Interviewer: What surface does the binder cover on this target, a DUF3343 domain-containing protein from Bacteroidales? Here are the two chains.

Target: MRLTMSREDKLLILFESIHKVMLAERLIVKIYKPYQIIPVPKQYSSECGMCIEIISSDKDEIVAELQRNEINFNIVKRGL

Starting binder: SAEAEIAQFPPEQQAFLRRIMRMYPRYLRENVLPAAEAAAAAAAAAEEEEESLRRLFRRFMRRLFRQLRQENQQQ

Predicted starting complex, target first:
Amino acid sequence: MRLTMSREDKLLILFESIHKVMLAERLIVKIYKPYQIIPVPKQYSSECGMCIEIISSDKDEIVAELQRNEINFNIVKRGL
Amino acid sequence: SAEAEIAQFPPEQQAFLRRIMRMYPRYLRENVLPAAEAAAAAAAAAEEEEESLRRLFRRFMRRLFRQLRQENQQQ
């Protein structure tokens, strides 16, 4: 049951705009991955106040989908 | 009201905003306020927690509405 893992196995994906967050959400849904949309933690700088939280084991698949669709992003650890 | 504000956006953006309205209050209860509750022990603390959630939620939604309007205008 990988969905019961703790927060330290979570990653945040940062985007340049809310429109990019919306597009990314649609893509993540298409590949059947769990996600959450949350405010960007204050320790990270972002032009957009929202980010997408994902499970770290899904990183490679999600990044590949974002890159295929030419979406700019940064990935950071959720922070402890 | 948040519902009146949401109605001002294009339909696909309304759907997104309504998903945020559903997701964010639950996220706050599960992830943000439990640390604050460790310091509180009374029924009054539970009422303060609910007011804190409402303030955080309202502030977040106002920022989100403003940012999305700005992005829509830059097209």

Designer: This 75-residue minibinder lays its second and third helices across a mixed surface. A target helix supplies I18, H19, V21, M22 and E25, and neighbouring strands supply Q36, I37, I38, P39 and M50. All structures and outcomes here are predictions from a model, untested by experiment.

Interviewer: The starting design is our incumbent, the best so far, and each step is made from and compared with the incumbent. What does F16W/P25G/L53A do?

Designer: It scores about level, so nothing is kept. Binder F16, in helix 2, lies against the target's I18, V21, M22, E25 and I37. Tryptophan gives up V21 and I37 but reaches M50 and hydrogen-bonds to E25, perhaps an even trade. The other two positions make no lasting target contact.

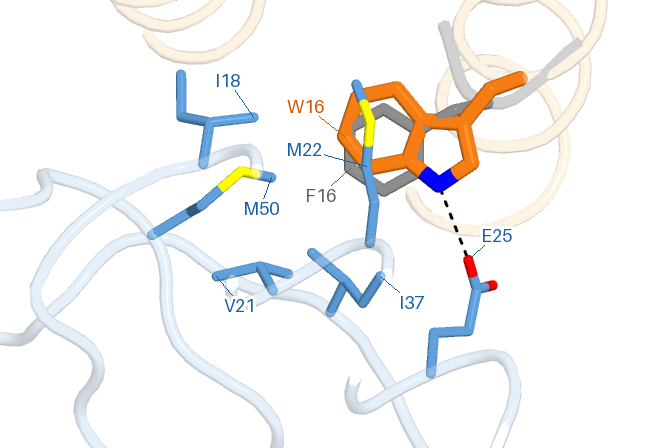
F16W beside target I18, V21, M22, E25, I37 and M50, with the old side chain gray, the new one orange and target residues blue. These views use one predicted model apiece and draw its polar contacts as dashes; the text goes by what most predictions agree on, which may be fewer bonds.

Interviewer: And F16W/L64Y/N72R?

Designer: That is expected to hurt badly. Originally, in helix 3, binder L64 rests on target I18 and M50, and N72 hydrogen-bonds to target H19. The variant has no reliable placement, so its contacts can't be read. Since F16W was tolerated before, I suspect the bulkier helix 3 residues, though neither is isolated.

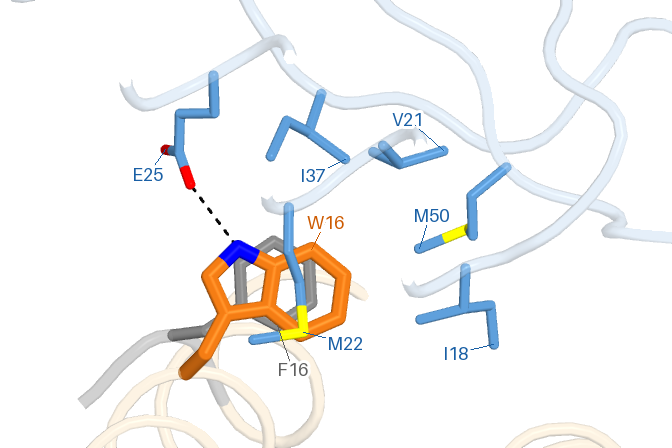
F16W with target I18, V21, M22, E25, I37 and M50.

Interviewer: What about L28M, in helix 2?

Designer: It scores above the starting design and becomes the incumbent. Neither leucine nor methionine holds a contact with the target, so the contacts don't explain the gain.

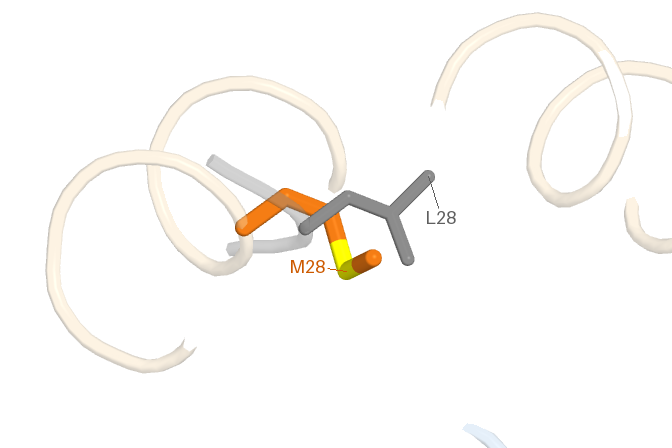
L28M, with no target residue near enough to draw.

Interviewer: How does Y27W/A42G fare?

Designer: The pair is expected to help, and both are kept. Binder Y27 lies on target Q36, I38 and R78, hydrogen-bonding to R78. Tryptophan keeps that packing and hydrogen-bonds to target E53 instead, while binder Q13 and E71 each lose a bond to H19. The broader ring may suit this strand surface, but G42, in a loop clear of the target, could also contribute.

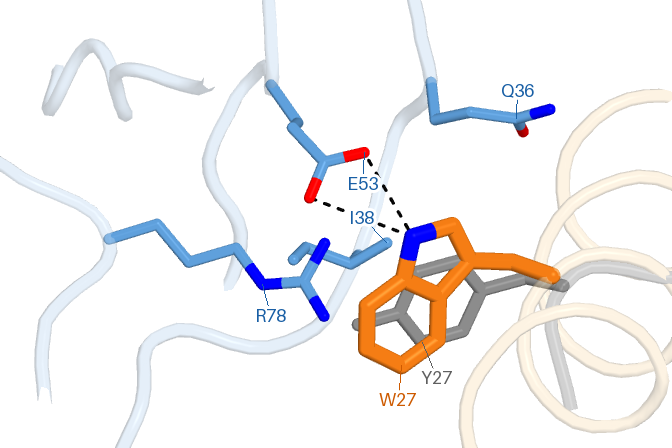
Y27W with target Q36, I38, E53 and R78.

Interviewer: What happens with F16Y?

Designer: It is expected to be a weaker binder. In the incumbent, phenylalanine touches target I18, V21, M22, I37 and M50; tyrosine retains only M22 and I37. Binder M23 also loses target Y35 and I37. The added hydroxyl probably fits poorly among these nonpolar side chains.

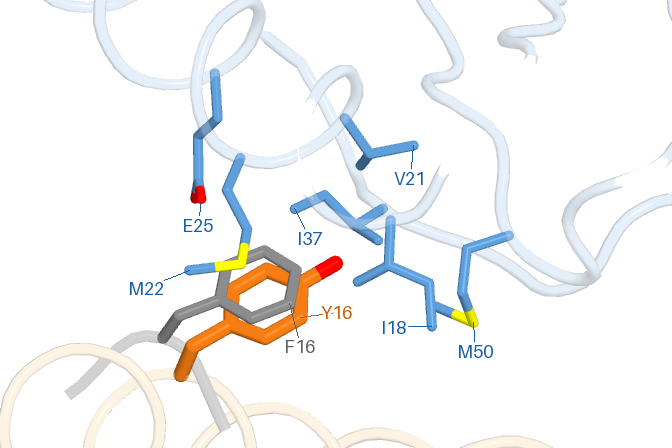
F16Y with target I18, V21, M22, E25, I37 and M50.

Interviewer: And A39Q, further along helix 2?

Designer: It scores much the same and isn't kept. Neither side chain engages the target, which fits the lack of change.

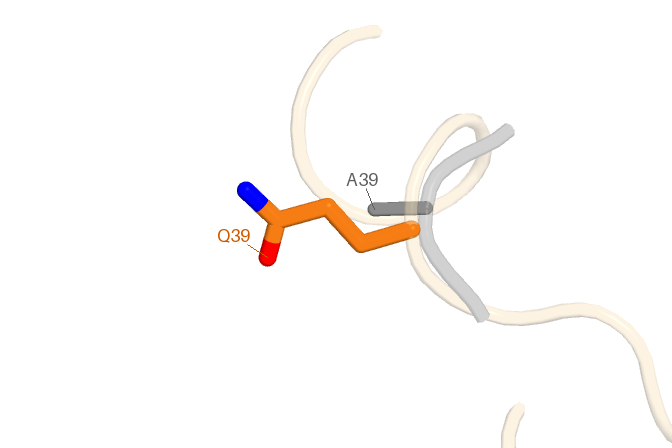
A39Q, with the old binder overlaid on the new pose and no target residue close enough to show.

Interviewer: What comes of I20A/F60H?

Designer: No real change is expected, so the incumbent stays. Binder I20 contacts target I37 and M50, which alanine only grazes. In helix 3, histidine keeps F60's contact with target P39 but loses M50. Meanwhile binder E71 regains a hydrogen bond to H19. Either the lost packing matters little or other changes offset it.

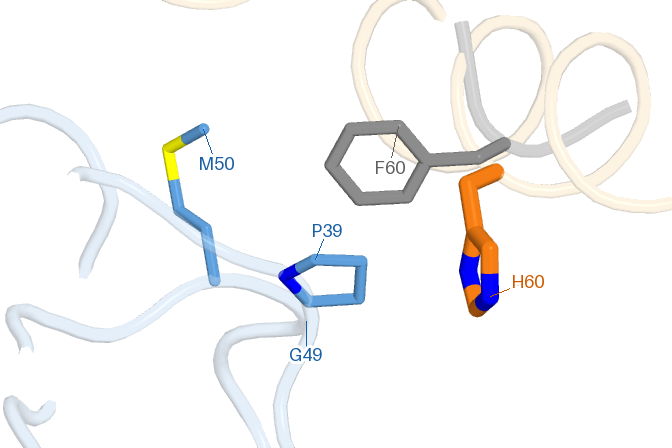
F60H with target P39, G49 and M50.

Interviewer: What does L64V do?

Designer: It is expected to be a stronger binder, and it becomes the incumbent. Leucine touches target I18 and M50, whereas valine touches only M50. A shorter side chain may let helix 3 settle more comfortably, although the contacts alone don't show why.

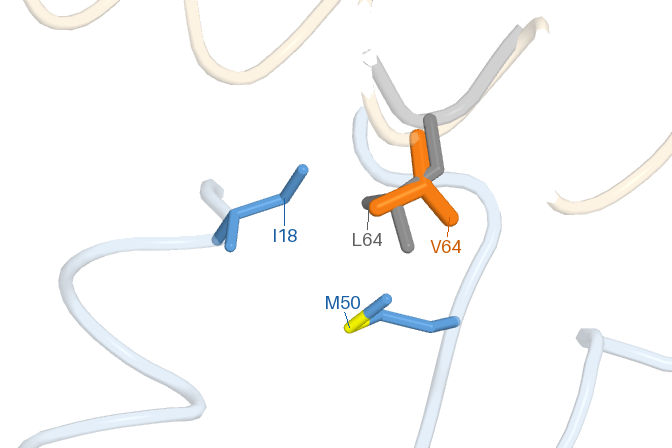
L64V with target I18 and M50.

Interviewer: And its neighbour, R63W?

Designer: That scores on a par with the incumbent and is dropped. Arginine just brushes target G49, while tryptophan spreads over I18, C48, G49 and M50. Covering more surface brings no predicted advantage here.

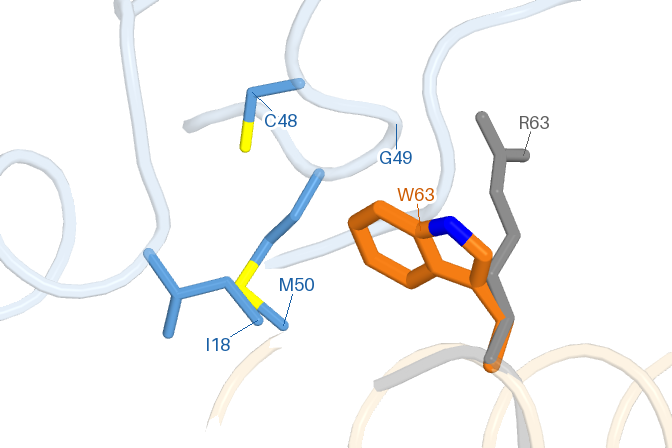
R63W with target I18, C48, G49 and M50.

Interviewer: How about E71Y, near the end of helix 3?

Designer: It scores far below the incumbent. Binder E71 nestles against target S17, I18 and H19 and hydrogen-bonds to the backbone of the last two. Tyrosine touches and bonds to H19 but loses the backbone bonds. Those residues begin a target helix, where exposed amide groups welcome a negative charge, so I infer that glutamate caps that helix.

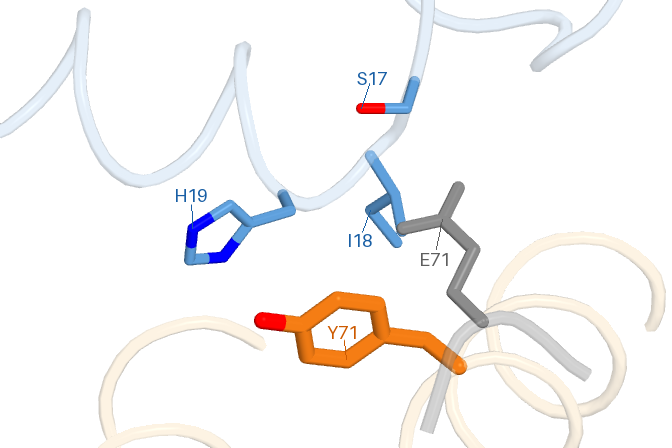
E71Y with target S17, I18 and H19.

Interviewer: What about I20T/Y24I/P25G, all in helix 2?

Designer: Together they are expected to help, and all are carried forward. Binder Y24 touches only target P39, while isoleucine spans I37, I38 and P39. Position 20 shifts from target I37 to M50, and position 25 stays out of contact. Binder W27 gains P39 and lets go of Q36 and E53. A branched nonpolar residue at 24 plausibly fits the strand better, and removing proline may relax the helix, but the credit can't be divided.

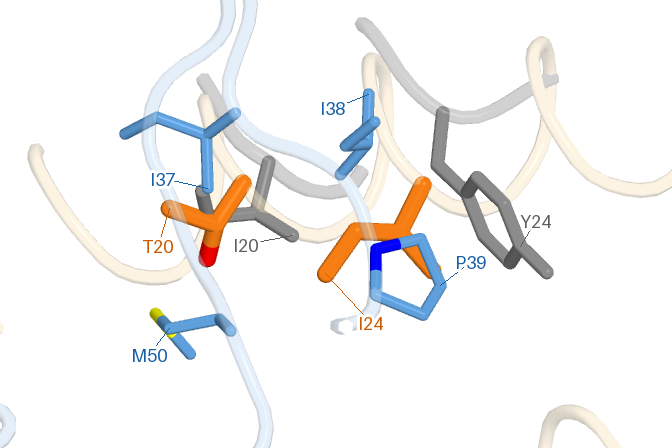
Y24I and I20T with target I37, I38, P39 and M50.

Interviewer: And T20V/E47G?

Designer: The score is essentially unchanged, so neither is kept. Valine replaces threonine's hydroxyl with a methyl and adds target I37 to the M50 contact. Binder position 47, in helix 3, remains off the interface. Again, position 20 seems tolerant.

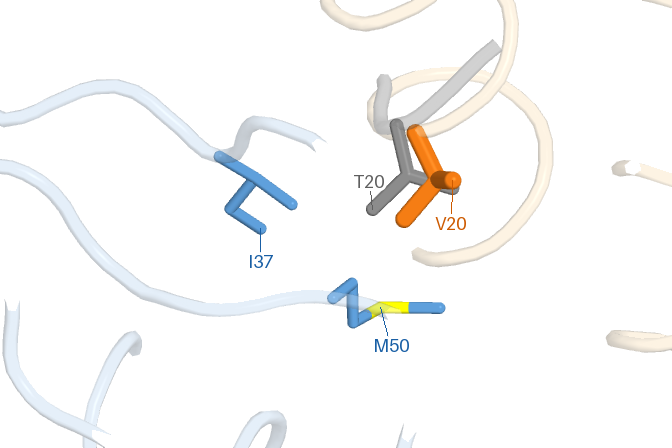
T20V with target I37 and M50.

Interviewer: What does E71W/Q75L do?

Designer: This is expected to be a much weaker binder. Tryptophan contacts and hydrogen-bonds to target H19 but lacks glutamate's backbone bonds. Binder Q75, on the tail, bonds to H19, whereas leucine makes no lasting contact, and binder N72 loses its H19 bond too. The polar network there thins out, and either substitution could contribute.

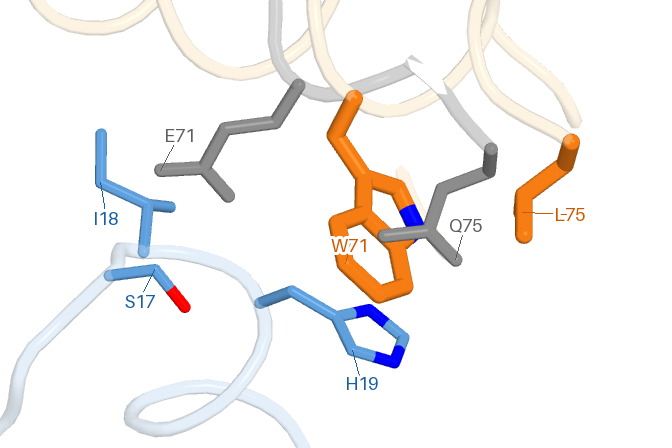
E71W and Q75L with target S17, I18 and H19.

Interviewer: And E71K?

Designer: It is expected to hurt. Lysine only skims target S17, the backbone bonds vanish, and binder N72 again loses H19. A positive amine can't accept hydrogen bonds from backbone amides, which fits the capping idea.

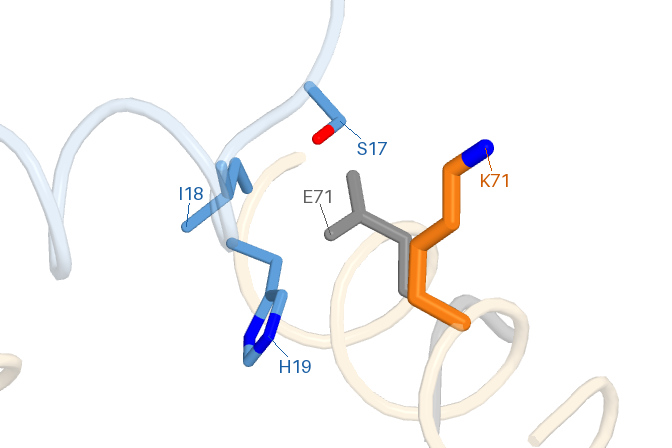
E71K with target S17, I18 and H19.

Interviewer: How does V64L/N72Y/Q75E come out?

Designer: It scores below the incumbent. Leucine regains target I18, and tyrosine keeps a hydrogen bond to H19 while adding packing. But glutamate at 75 loses H19, binder E71 stops packing against it, and binder F16 loses M50. The result agrees with the earlier preference for valine, without isolating it.

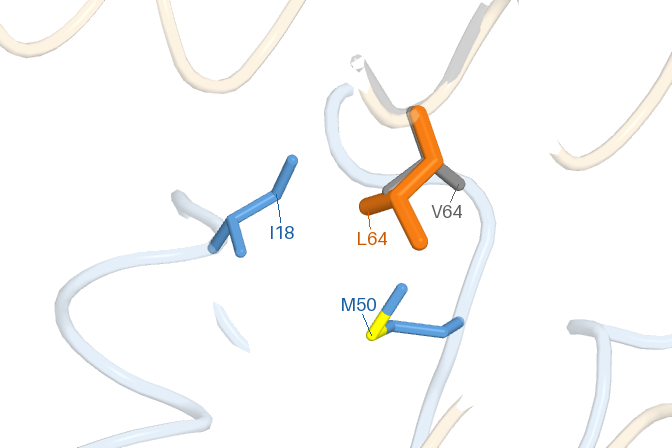
V64L with target I18 and M50.

Interviewer: What about F16L/E71H/N72Q?

Designer: That is expected to hurt severely. The binder adopts another pose: L16 leaves the target helix for P39, G49 and M50, H71 moves to target I38 and R78, and Q72 loses H19 without finding a partner. Changing the nonpolar and polar anchors together may leave too little to hold the original placement.

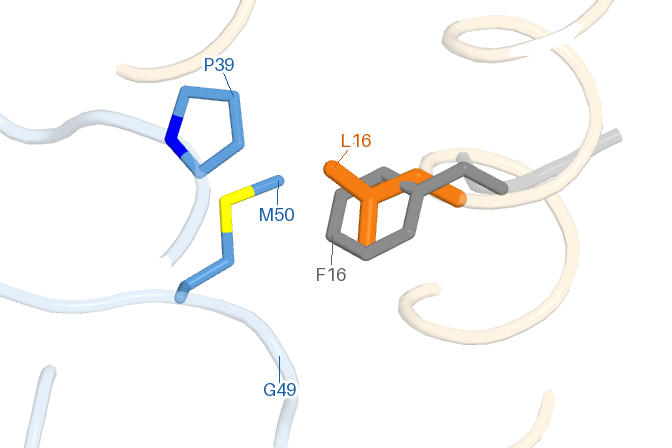
F16L with target P39, G49 and M50, the old binder overlaid on the new pose.

Interviewer: And E71Q alone?

Designer: It scores far below the incumbent. The pose changes, and glutamine bonds to target Q36 rather than the backbone of I18 and H19. Since it is nearly glutamate's shape, the missing negative charge is the likely cause, though that doesn't explain why lysine costs less.

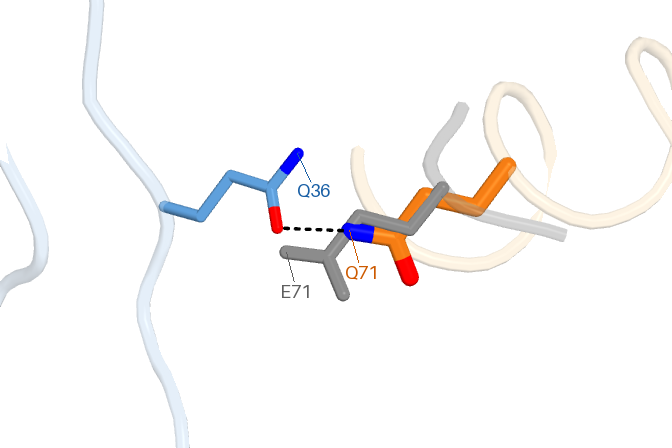
E71Q with target Q36, the old binder overlaid on the new pose.

Interviewer: What does V32I/Q73R do?

Designer: It is expected to make little difference and isn't kept. Neither position, in helices 2 and 3 respectively, holds a target contact before or after. Binder N31 picks up a hydrogen bond to target R7, with no evident benefit.

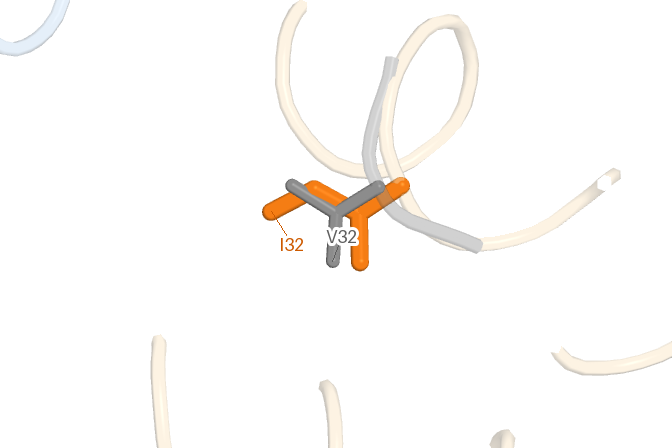
V32I, with no target residue within drawing range.

Interviewer: Where does that leave the design?

Designer: The best overall carries I20T/Y24I/P25G/Y27W/L28M/A42G/L64V. It scores far above the start, and its predicted interface is confident.

Final binder: SAEAEIAQFPPEQQAFLRRTMRMIGRWMRENVLPAAEAAAAGAAAAEEEEESLRRLFRRFMRRVFRQLRQENQQQ

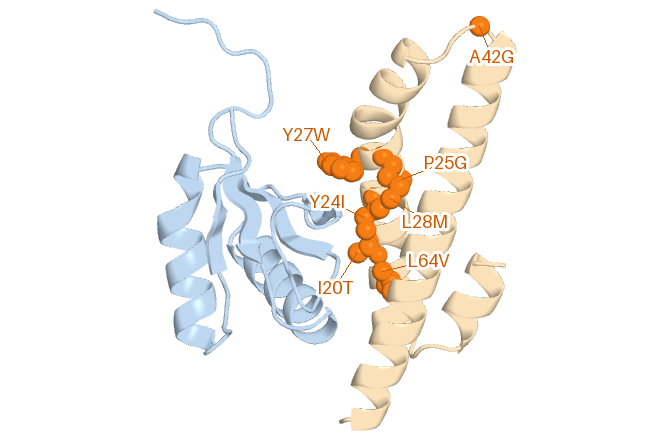
The final complex, with the target pale blue, the binder pale orange and side chains that differ from the start as orange spheres.

Interviewer: So what does this target want from a binder?

Designer: The predictions most clearly favor glutamate at binder position 71, bonding to the backbone of target I18 and H19, with binder N72 and Q75 bonding to H19 alongside. They favor phenylalanine at 16, on the nonpolar patch around target I18, V21, M22, I37 and M50, and a compact valine at 64 against M50.

Along the target strand, the favored design places M23, I24 and W27 over Y35 through P39, although the last two arrived with other substitutions. Binder E12 and R19 form salt bridges to target R26 and E25, but neither is varied. Methionine at 28 is favored for reasons the contacts don't reveal, while positions 20 and 63 appear permissive.

The predictions argue against tyrosine at 16, against aromatic, neutral or positive replacements for E71 and, less certainly, against bulk at 64. Extra contacts are no guarantee of a better score, so they favor preserving the polar grip at the start of the target helix and fitting the nonpolar side chains around it.